# Interface edits in a minibinder against a DUF4440 domain-containing protein

The binder covers a surface of a Mycobacteroides DUF4440 domain-containing protein where a helix and neighboring strands present hydrophobic side chains, bordered by loops and several glutamates. All structures and effects described here are computational predictions, and none has been confirmed by experiment.

Target sequence: MTTSEYRPATTAEGHPAAWASAFNTLDPDNTDKFNSEDTIFIPEPGYVLKGPGPLRAAMQEFMNLGLPIQERIRHVYESNGIALVIVDWKVEGEANGEYVSLSGTGADVIQRGSDGRWRYLIDNPFGTA

Starting binder sequence: MKEEIKKRLEKVSEALKEILEDLENRKEKYFFPWELEAIKQILKRLKEKVDDEEDEEEREEMRRVLRRLYRRYRRTYRAYRRRRRQ

The predicted pose of the binder on its target:
């Protein structure tokens, strides 16, 4: 769906909820809107992905479980159009008929673009691991 | 009951085969350790159900399948770790 609900937020503190709403459509076209050409994604410590193709493909793999994400902001620290976001996340539910529960704490960096919208600069879901 | 468990074991087998093929074909690999963790959790749940099967012959047959899947899981995990360190 191409509604405004899947647009990047206009505040740093609004970014996690906006992104989670996009993720929960399970359509990577919606989460792609939260990246820029400079975005890196770190799916595990020490492994860095870059570029719209790899980022989209990685997000599709994340979505393949078919489970929604819940996020709880721990901290948002904003300075000069850049923000550090510490967020606790959980993905849980039934997969292949069995309950699974996955979680982590992200340490993300987001940046306000020229359009006033906040997008990932560093998407780092296992940031403290 | 037992047919449902066998179907779910087959889905795990296919998921692991896909991951291993992607790793071995040297295509761009964008897979997360948490997908493997989800598969591990599913195998644990399925093991509990298999161990509850009252028919001894069926239980042992499914246990043999589980042992093969755990071995494949470990092989897939090791292949993933090798790729990441290159």
């Amino acid at each position: 769906m191409t509604t405004s609900e899947y647009r990047p937020a206009t505040t740093a503190e609004g970014h996690p909820a906006a992104w989670a709403s996009a993720f929960n459509t399970l359509d990577p076209d919606n989460t792609d809107k939260f990246n820029s050409e400079d975005t890196i994604f770190i799916p595990e410590p020490g492994y860095v992905l870059k570029g719209p193709g790899p980022l989209r493909a990685a997000m599709q793999e994340f979505m393949n479980l078919g489970l929604p994400i819940q996020e709880r902001i721990r901290h948002v620290y904003e300075s000069n159009g850049i923000a550090l976001v510490i967020v606790d996340w959980k993905v849980e539910g039934e997969a292949n008929g069995e309950y699974v529960s996955l979680s982590g704490t992200g340490a993300d960096v987001i940046q306000r673009g020229s359009d006033g919208r906040w997008r990932y600069l560093i998407d780092n879901p296992f940031g403290t691991a | 009951m037992k047919e449902e468990i066998k179907k779910r074991l087959e889905k795990v087998s296919e998921a692991l085969k896909e991951i291993l093929e992607d790793l071995e074909n040297r295509k761009e690999k964008y897979f997360f350790p948490w997908e493997l963790e989800a598969i591990k959790q599913i195998l644990k749940r399925l093991k509990e159900k298999v161990d509850d099967e009252e028919d001894e012959e069926e239980r042992e047959e499914m246990r043999r399948v589980l042992r093969r899947l755990y071995r494949r899981y470990r092989r897939t995990y090791r292949a993933y770790r090798r790729r990441r360190r290159q």

The 86-residue binder meets this surface mainly through its second helix, with further contacts from its first and third helices and a loop. Each round edits the parent sequence, meaning the best design so far. Residues belong to the binder unless identified as the target's.

## Round 1: E37A, R45M

Both edits lie in the second helix, where E37 rests on target L102, and R45 lies against target E98 and hydrogen-bonds to the backbone of target Y99. Predicted affinity falls sharply, and no reliable binding pose emerges. Losing the arginine's contacts is a plausible cause, although the two edits are not separated.

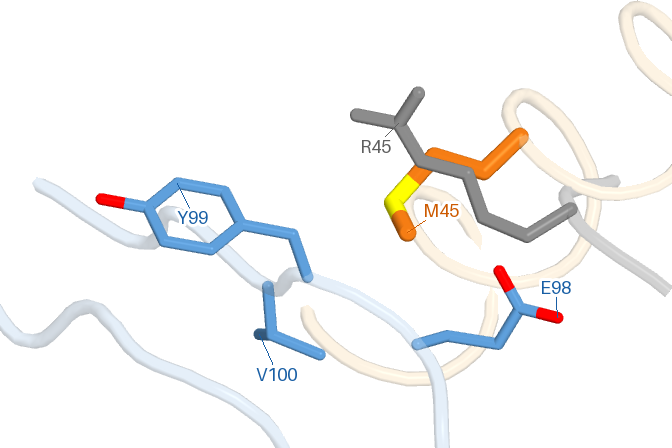
R45M beside target E98, Y99 and V100, with the old side chain in gray, the new one in orange and target residues in blue. Only one of the repeated predictions is pictured each time, with dashes for its possible hydrogen bonds; the text follows the consensus of the predictions, so the two can differ.

## Round 2: R8K, F31R, F32M, A38S

In the first helix, R8 engages target N96, G97 and E98. In the second, F31 grazes target E61, F32 sits among target F41, P43, A58, E61 and F62, and A38 meets target L65. The edits are predicted to destabilize the complex severely. The binder cannot be placed with confidence, so no new contacts help assign the loss.

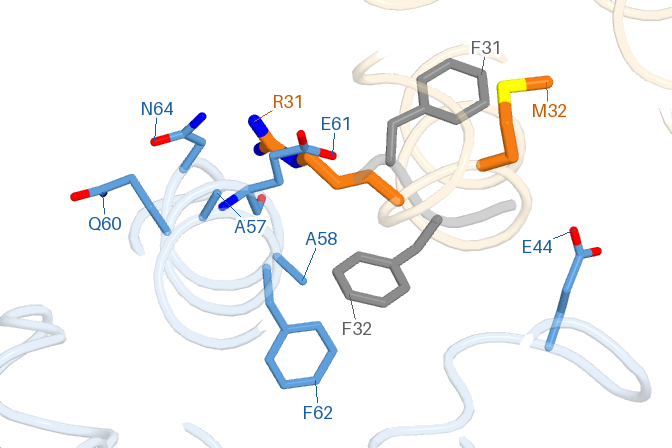
F32M and F31R, overlaid on the parent's pose, near target A58, E61 and F62.

## Round 3: K11V, K29E, I42M, R45Q

K11 touches target N96, loop residue K29 brushes target E61, and I42 nestles against target A95, N96, E98 and V100. R45 contacts target E98 and Y99. The result is a large fall in predicted affinity. Q45 keeps the backbone hydrogen bond but leaves target E98, while M42 and R8 lose target N96. A looser hold on this stretch of the target may be responsible.

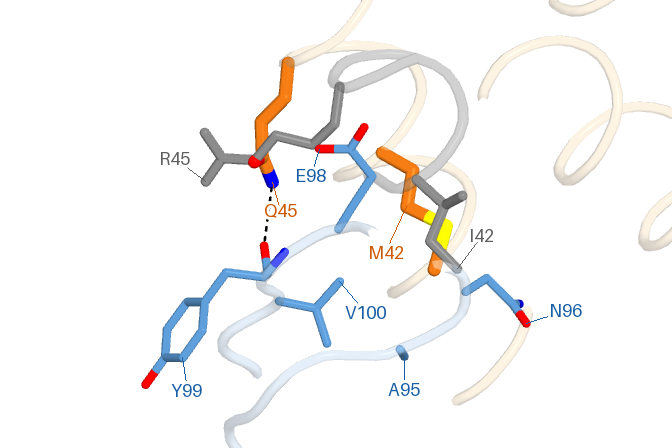
I42M and R45Q near target A95, N96, E98 and Y99.

## Round 4: F32V, W34H, Q41H, K49H

F32 and W34 share target F62, and W34 also reaches target L65, W89, V91 and L102. Q41 hydrogen-bonds to the backbone of target S101, and K49 forms a salt bridge with target E98. Predicted affinity falls steeply, leaving no dependable pose. Removing hydrophobic bulk and a charge pair together probably weakens several parts of the interface.

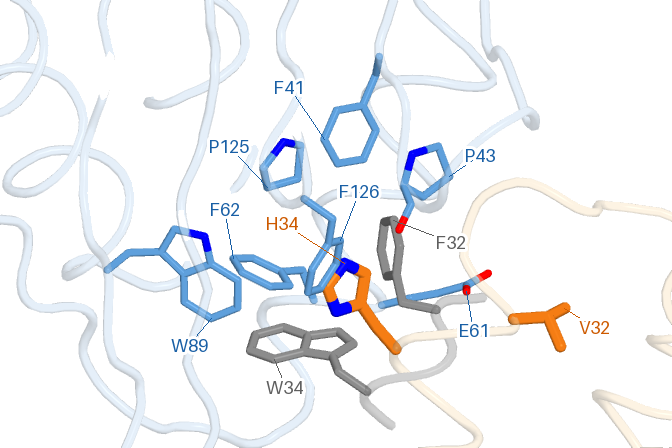
W34H and F32V, overlaid on the parent's pose, near target P43, F62 and W89.

## Round 5: F32Y, L46F

F32 occupies the largely nonpolar patch around target P43 and F62, while L46, farther along the second helix, touches target E98. The pair is predicted to destabilize the complex. F46 retains its contact, but Y32 loses target F41, A58 and E61. The added hydroxyl may fit poorly, though L46F could also contribute.

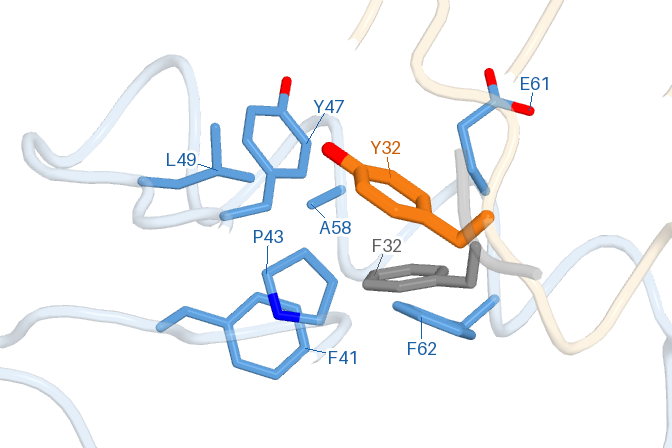
F32Y among target F41, P43, A58, E61 and F62.

## Round 6: R8F, F32I, A38I, R45A

R8 and R45 both contact target E98, F32 lies against target P43 and F62, and A38 touches target L65. Predicted affinity falls far below that of the parent sequence, and the binder's placement becomes uncertain. Removing two positive charges beside a glutamate could explain this, as could losing the ring at position 32.

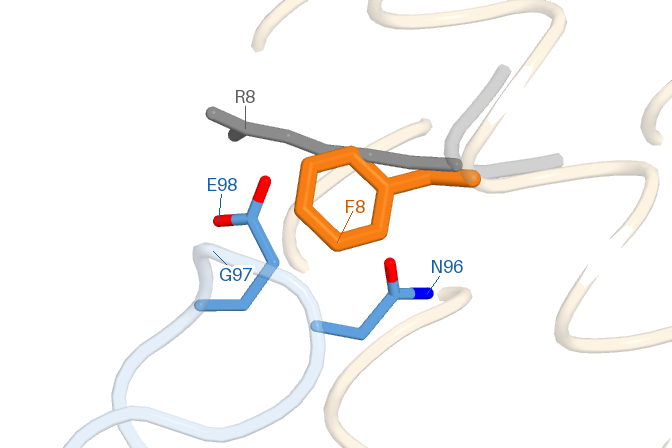
R8F, overlaid on the parent's pose, beside target N96, G97 and E98.

## Round 7: K11R, E37Q

K11 in the first helix rests against target N96, and E37 against target L102. Predicted affinity is essentially unchanged, and the parent sequence is retained. R11 adds a hydrogen bond to target N96, while Q37 only skims target L102. These changes may be minor or may offset each other.

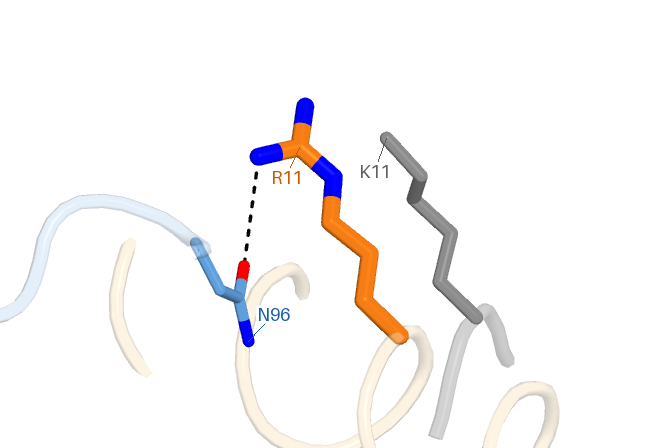
K11R beside target N96.

## Round 8: R45E

This edit reverses the charge of R45, which lies along target E98 and bonds to the backbone of target Y99. It is predicted to destabilize the complex greatly, with no trustworthy pose. Repulsion between the new glutamate and target E98 probably compounds the loss of the arginine's contacts.

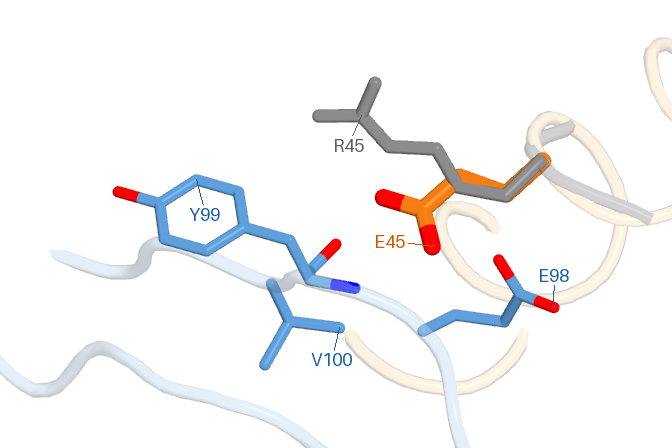
R45E, overlaid on the parent's pose, near target E98, Y99 and V100.

## Round 9: F31V, A38I

F31 makes only glancing contact with target E61, and A38 offers a methyl group to target L65. Predicted affinity rises, and both edits enter the parent sequence. I38 spans target L65 and V100, while V31 has no persistent contact. Isoleucine plausibly fills hydrophobic space that alanine leaves open, but removing the little-used F31 ring may also help.

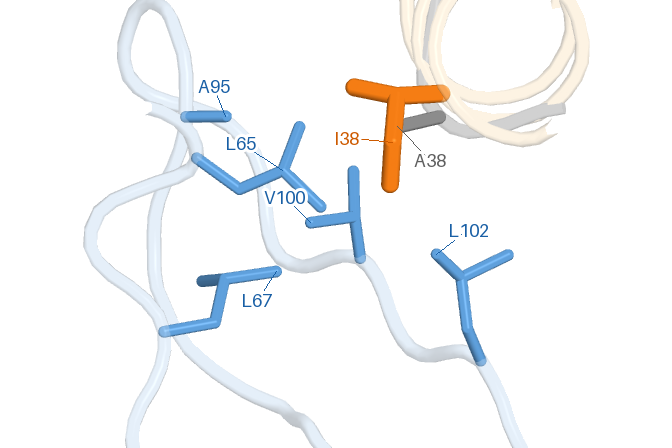
A38I among target L65, L67, V100 and L102.

## Round 10: K49L

K49, in the second helix, forms a salt bridge with target E98. With leucine in its place, predicted affinity falls sharply. The new side chain scarcely reaches the glutamate, and R8 loses its backbone hydrogen bond to target N96. This single edit suggests that the charge pair is an important anchor.

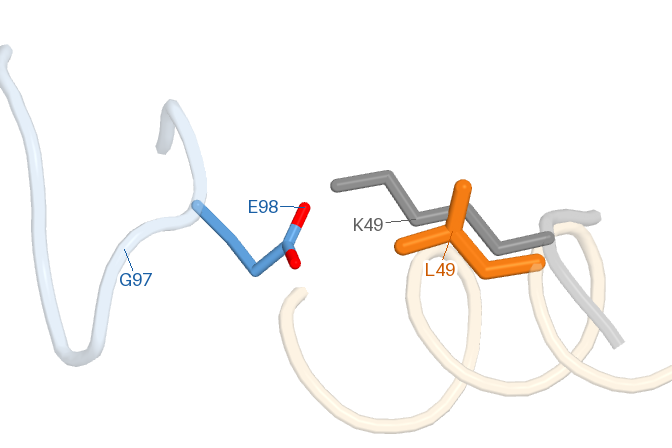
K49L near target G97 and E98.

## Round 11: I42L

In the current parent sequence, I42 sits against target A95 and N96. The edit is predicted to destabilize the complex. L42 contacts target E98 instead, and R8 loses contacts with target N96 and G97, although others form elsewhere. Since the two side chains are equal in size, isoleucine's branching probably fits this site better.

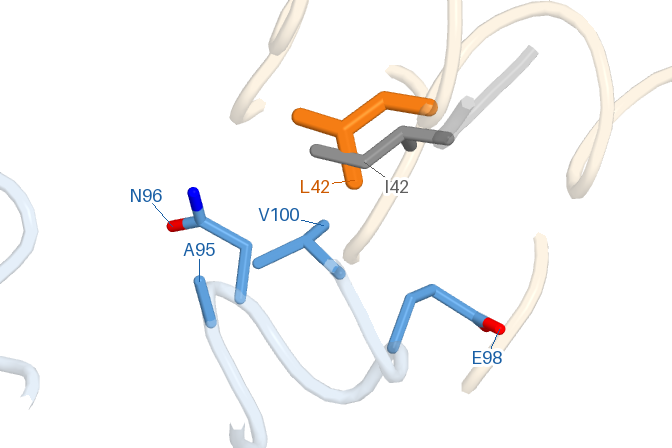
I42L near target A95, N96, E98 and V100.

## Round 12: Y30F, I38V, Q41F, R45M

Loop residue Y30 touches target P43 and Y47, and I38 touches target L65 and V100. Q41 bonds to the backbone of target S101, and R45 lies against target E98. Predicted affinity falls. F30 moves onto target L49, P54 and A57, V38 makes only marginal contacts, and the new phenylalanine at 41 loses the hydrogen bond. M45 still touches target E98 but has no charge. Any of the last three changes could underlie the loss.

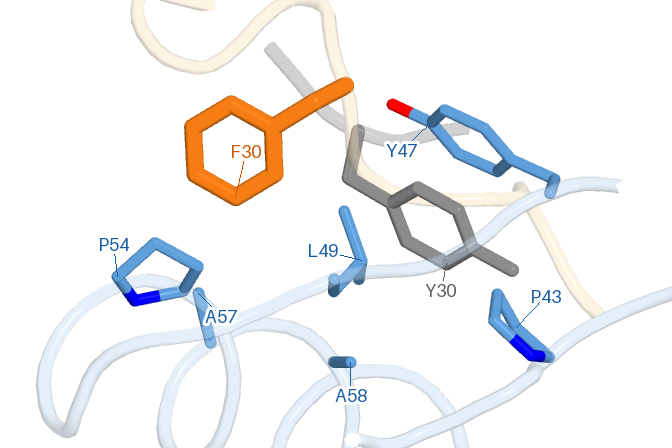
Y30F near target P43, Y47, L49, P54 and A57.

## Round 13: K11E, Y30F

K11 contacts target N96, while Y30 rests on target P43 and Y47. Predicted affinity holds about level, and neither edit is kept. E11 barely reaches target N96, and F30 shifts to target L49 and P54. Neither the positive charge at 11 nor the hydroxyl at 30 appears essential.

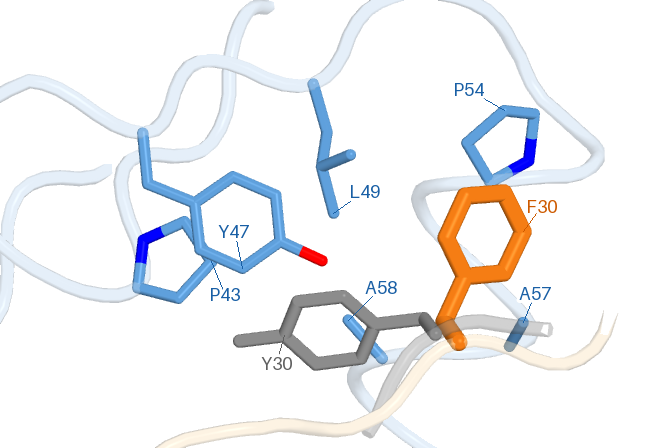
Y30F beside target Y47, L49 and P54.

## Round 14: F32V

The ring of F32 lies against target residues including P43 and E61. Replacing it with valine is predicted to destabilize the complex severely, and no convincing pose remains. Valine is probably too short to cover this patch, a deficit that may also contribute in round 4.

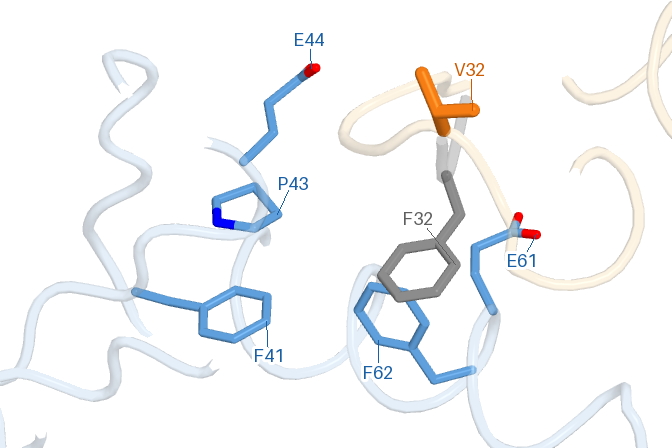
F32V near target F41, P43, E61 and F62.

## Round 15: R8K

R8 touches target N96 and G97, with a backbone hydrogen bond to the former and a salt bridge to target E98. The edit is predicted to stabilize the complex and is carried forward. K8 preserves these interactions and also packs against target E98, suggesting that lysine fits more closely. The loss in round 2 therefore probably stems from the accompanying edits.

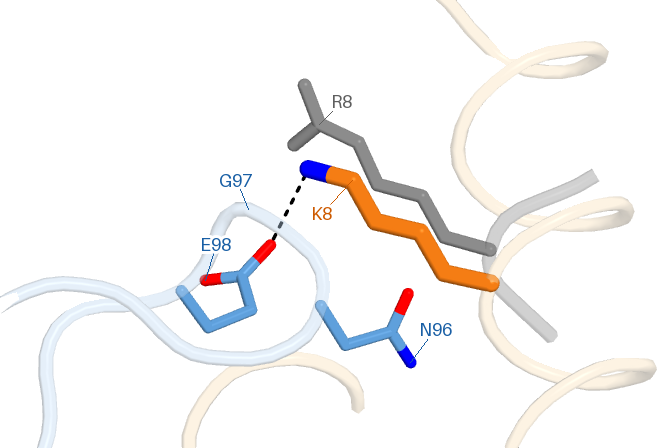
R8K beside target N96, G97 and E98.

## Round 16: E37D, R45S

Both edits shorten side chains: E37 reaches target L102, and R45 reaches target E98 and the backbone of target Y99. Predicted affinity falls by a wide margin. S45 hydrogen-bonds to target E98 but loses the backbone bond, D37 makes little contact, and K8 and K11 slip from target N96. A small polar residue seems unable to replace arginine's reach and charge, though E37D may share the cost.

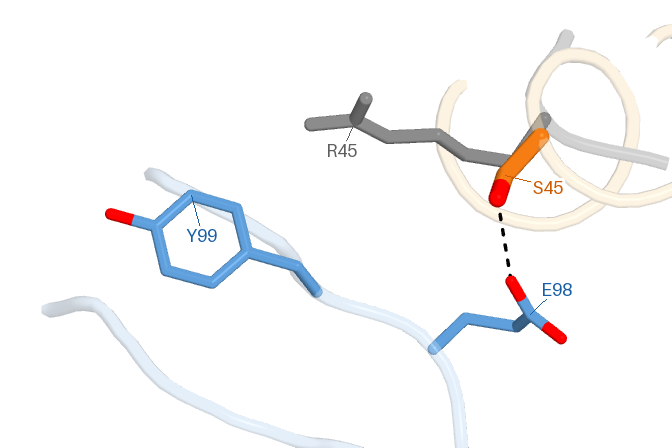
R45S beside target E98 and Y99.

## Round 17: Y30P, W34M, E35K, Y73W

Y30 now touches target L49 and P54, and W34 contacts target F41, P43, A58, F62 and L65. E35 sits near the like charge of target E61, while Y73 in the third helix has no lasting target contact. Predicted affinity rises, and all four edits join the parent sequence.

P30 settles against target P43, Y47, L49 and A58, M34 against target F62, L65, W89 and L102, and K35 against target L65. W73 remains off the interface. Nearby, K29 gains a salt bridge with target E61 and V31 gains packing on target E61 and F62, while F32 loses its hold on target P43, A58 and E61. Repacking and relief of charge repulsion are both plausible reasons, and no single edit can be credited.

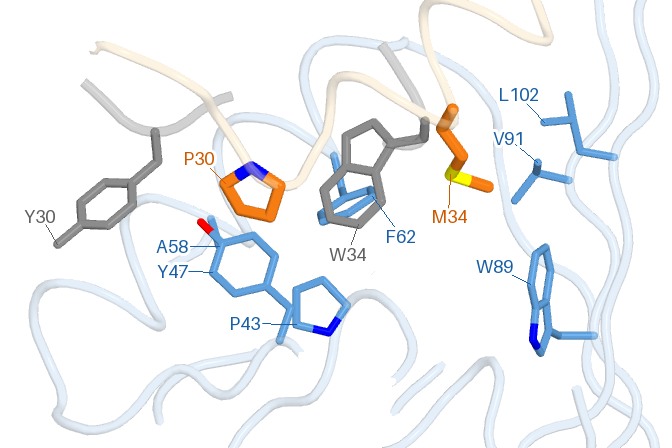
W34M and Y30P near target P43, Y47, F62, W89 and L102.

## Round 18: V31R

V31 is now tucked against target E61, F62 and L65. Arginine here is predicted to destabilize the complex strongly. R31 forms a salt bridge with target E61 but lies on target L49, A57 and A58. K29 loses its own bridge, and P30 leaves target P43 and Y47. The long side chain apparently gains a charge pair at its neighbors' expense.

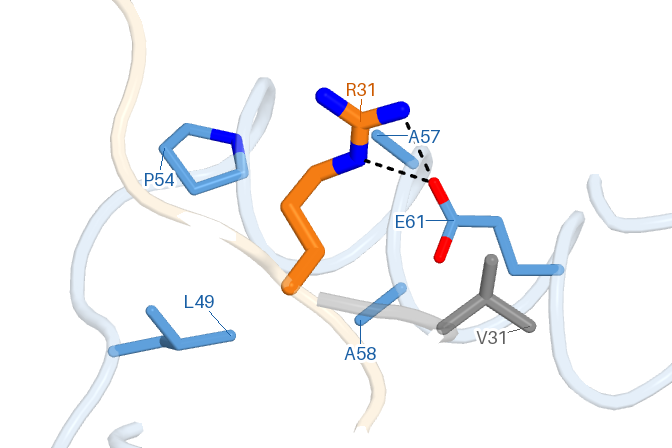
V31R near target L49, A57, A58 and E61, with the parent overlaid on the new pose.

## Round 19: V31Y, E37I, R45K, K49I

V31 contacts target E61, F62 and L65, E37 touches target L102, and R45 and K49 both engage target E98. Predicted affinity falls steeply. The binder shifts, Y31 moves toward target L49 and P54, and neither K45 nor I49 keeps a stable contact. In line with rounds 10 and 18, the lost charge at 49 and added bulk at 31 are likely contributors.

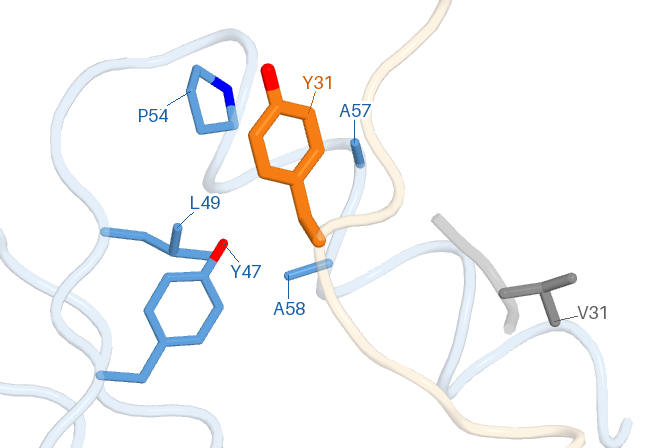
V31Y near target L49, P54, A57 and A58, with the parent overlaid on the new pose.

## The resulting design and what the predictions favor

The best design is that of round 17, with predicted affinity far above the starting binder's. It carries R8K, Y30P, F31V, W34M, E35K, A38I and Y73W.

Final binder sequence: MKEEIKKKLEKVSEALKEILEDLENRKEKPVFPMKLEIIKQILKRLKEKVDDEEDEEEREEMRRVLRRLYRRWRRTYRAYRRRRRQ

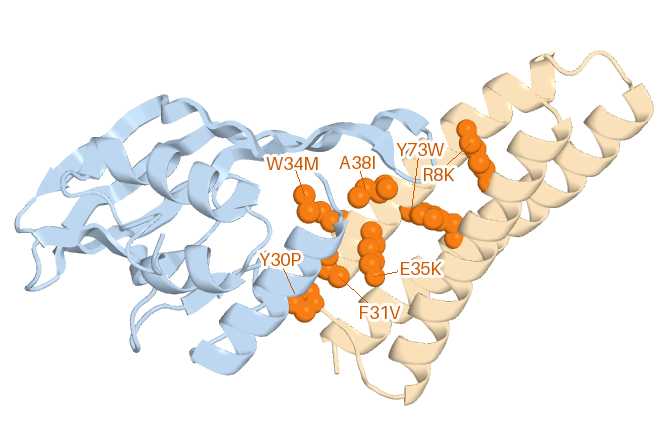
The final complex, with the target in pale blue, the binder in pale orange and side chains that differ from the start as orange spheres.

The predictions favor positive charge around target E98, supplied by K8, R45 and K49. Lysine is preferred to arginine at 8, and every variant that replaces R45 or K49 lowers predicted affinity. Q41 and R45 hydrogen-bond to the backbone of the target strand. Y80 and R84 engage target E44, although their contribution is untested.

Across the hydrophobic surface around target F62, L65 and L102, the favored design uses moderately sized nonpolar residues: V31, M34 and I38. P30 covers target P43 and Y47, and K35 removes an acid near target E61, though all five arrive in combined edits. Beside target A95 and N96, isoleucine is preferred to leucine at 42. Phenylalanine is favored at 32 before the repacking of round 17, and its role afterward is untested.

Position 11 appears to tolerate either charge. The changes to avoid, according to the predictions, are an acidic or short residue at 45, loss of the charge at 49, and a bulky side chain at 31, even one that forms a new salt bridge.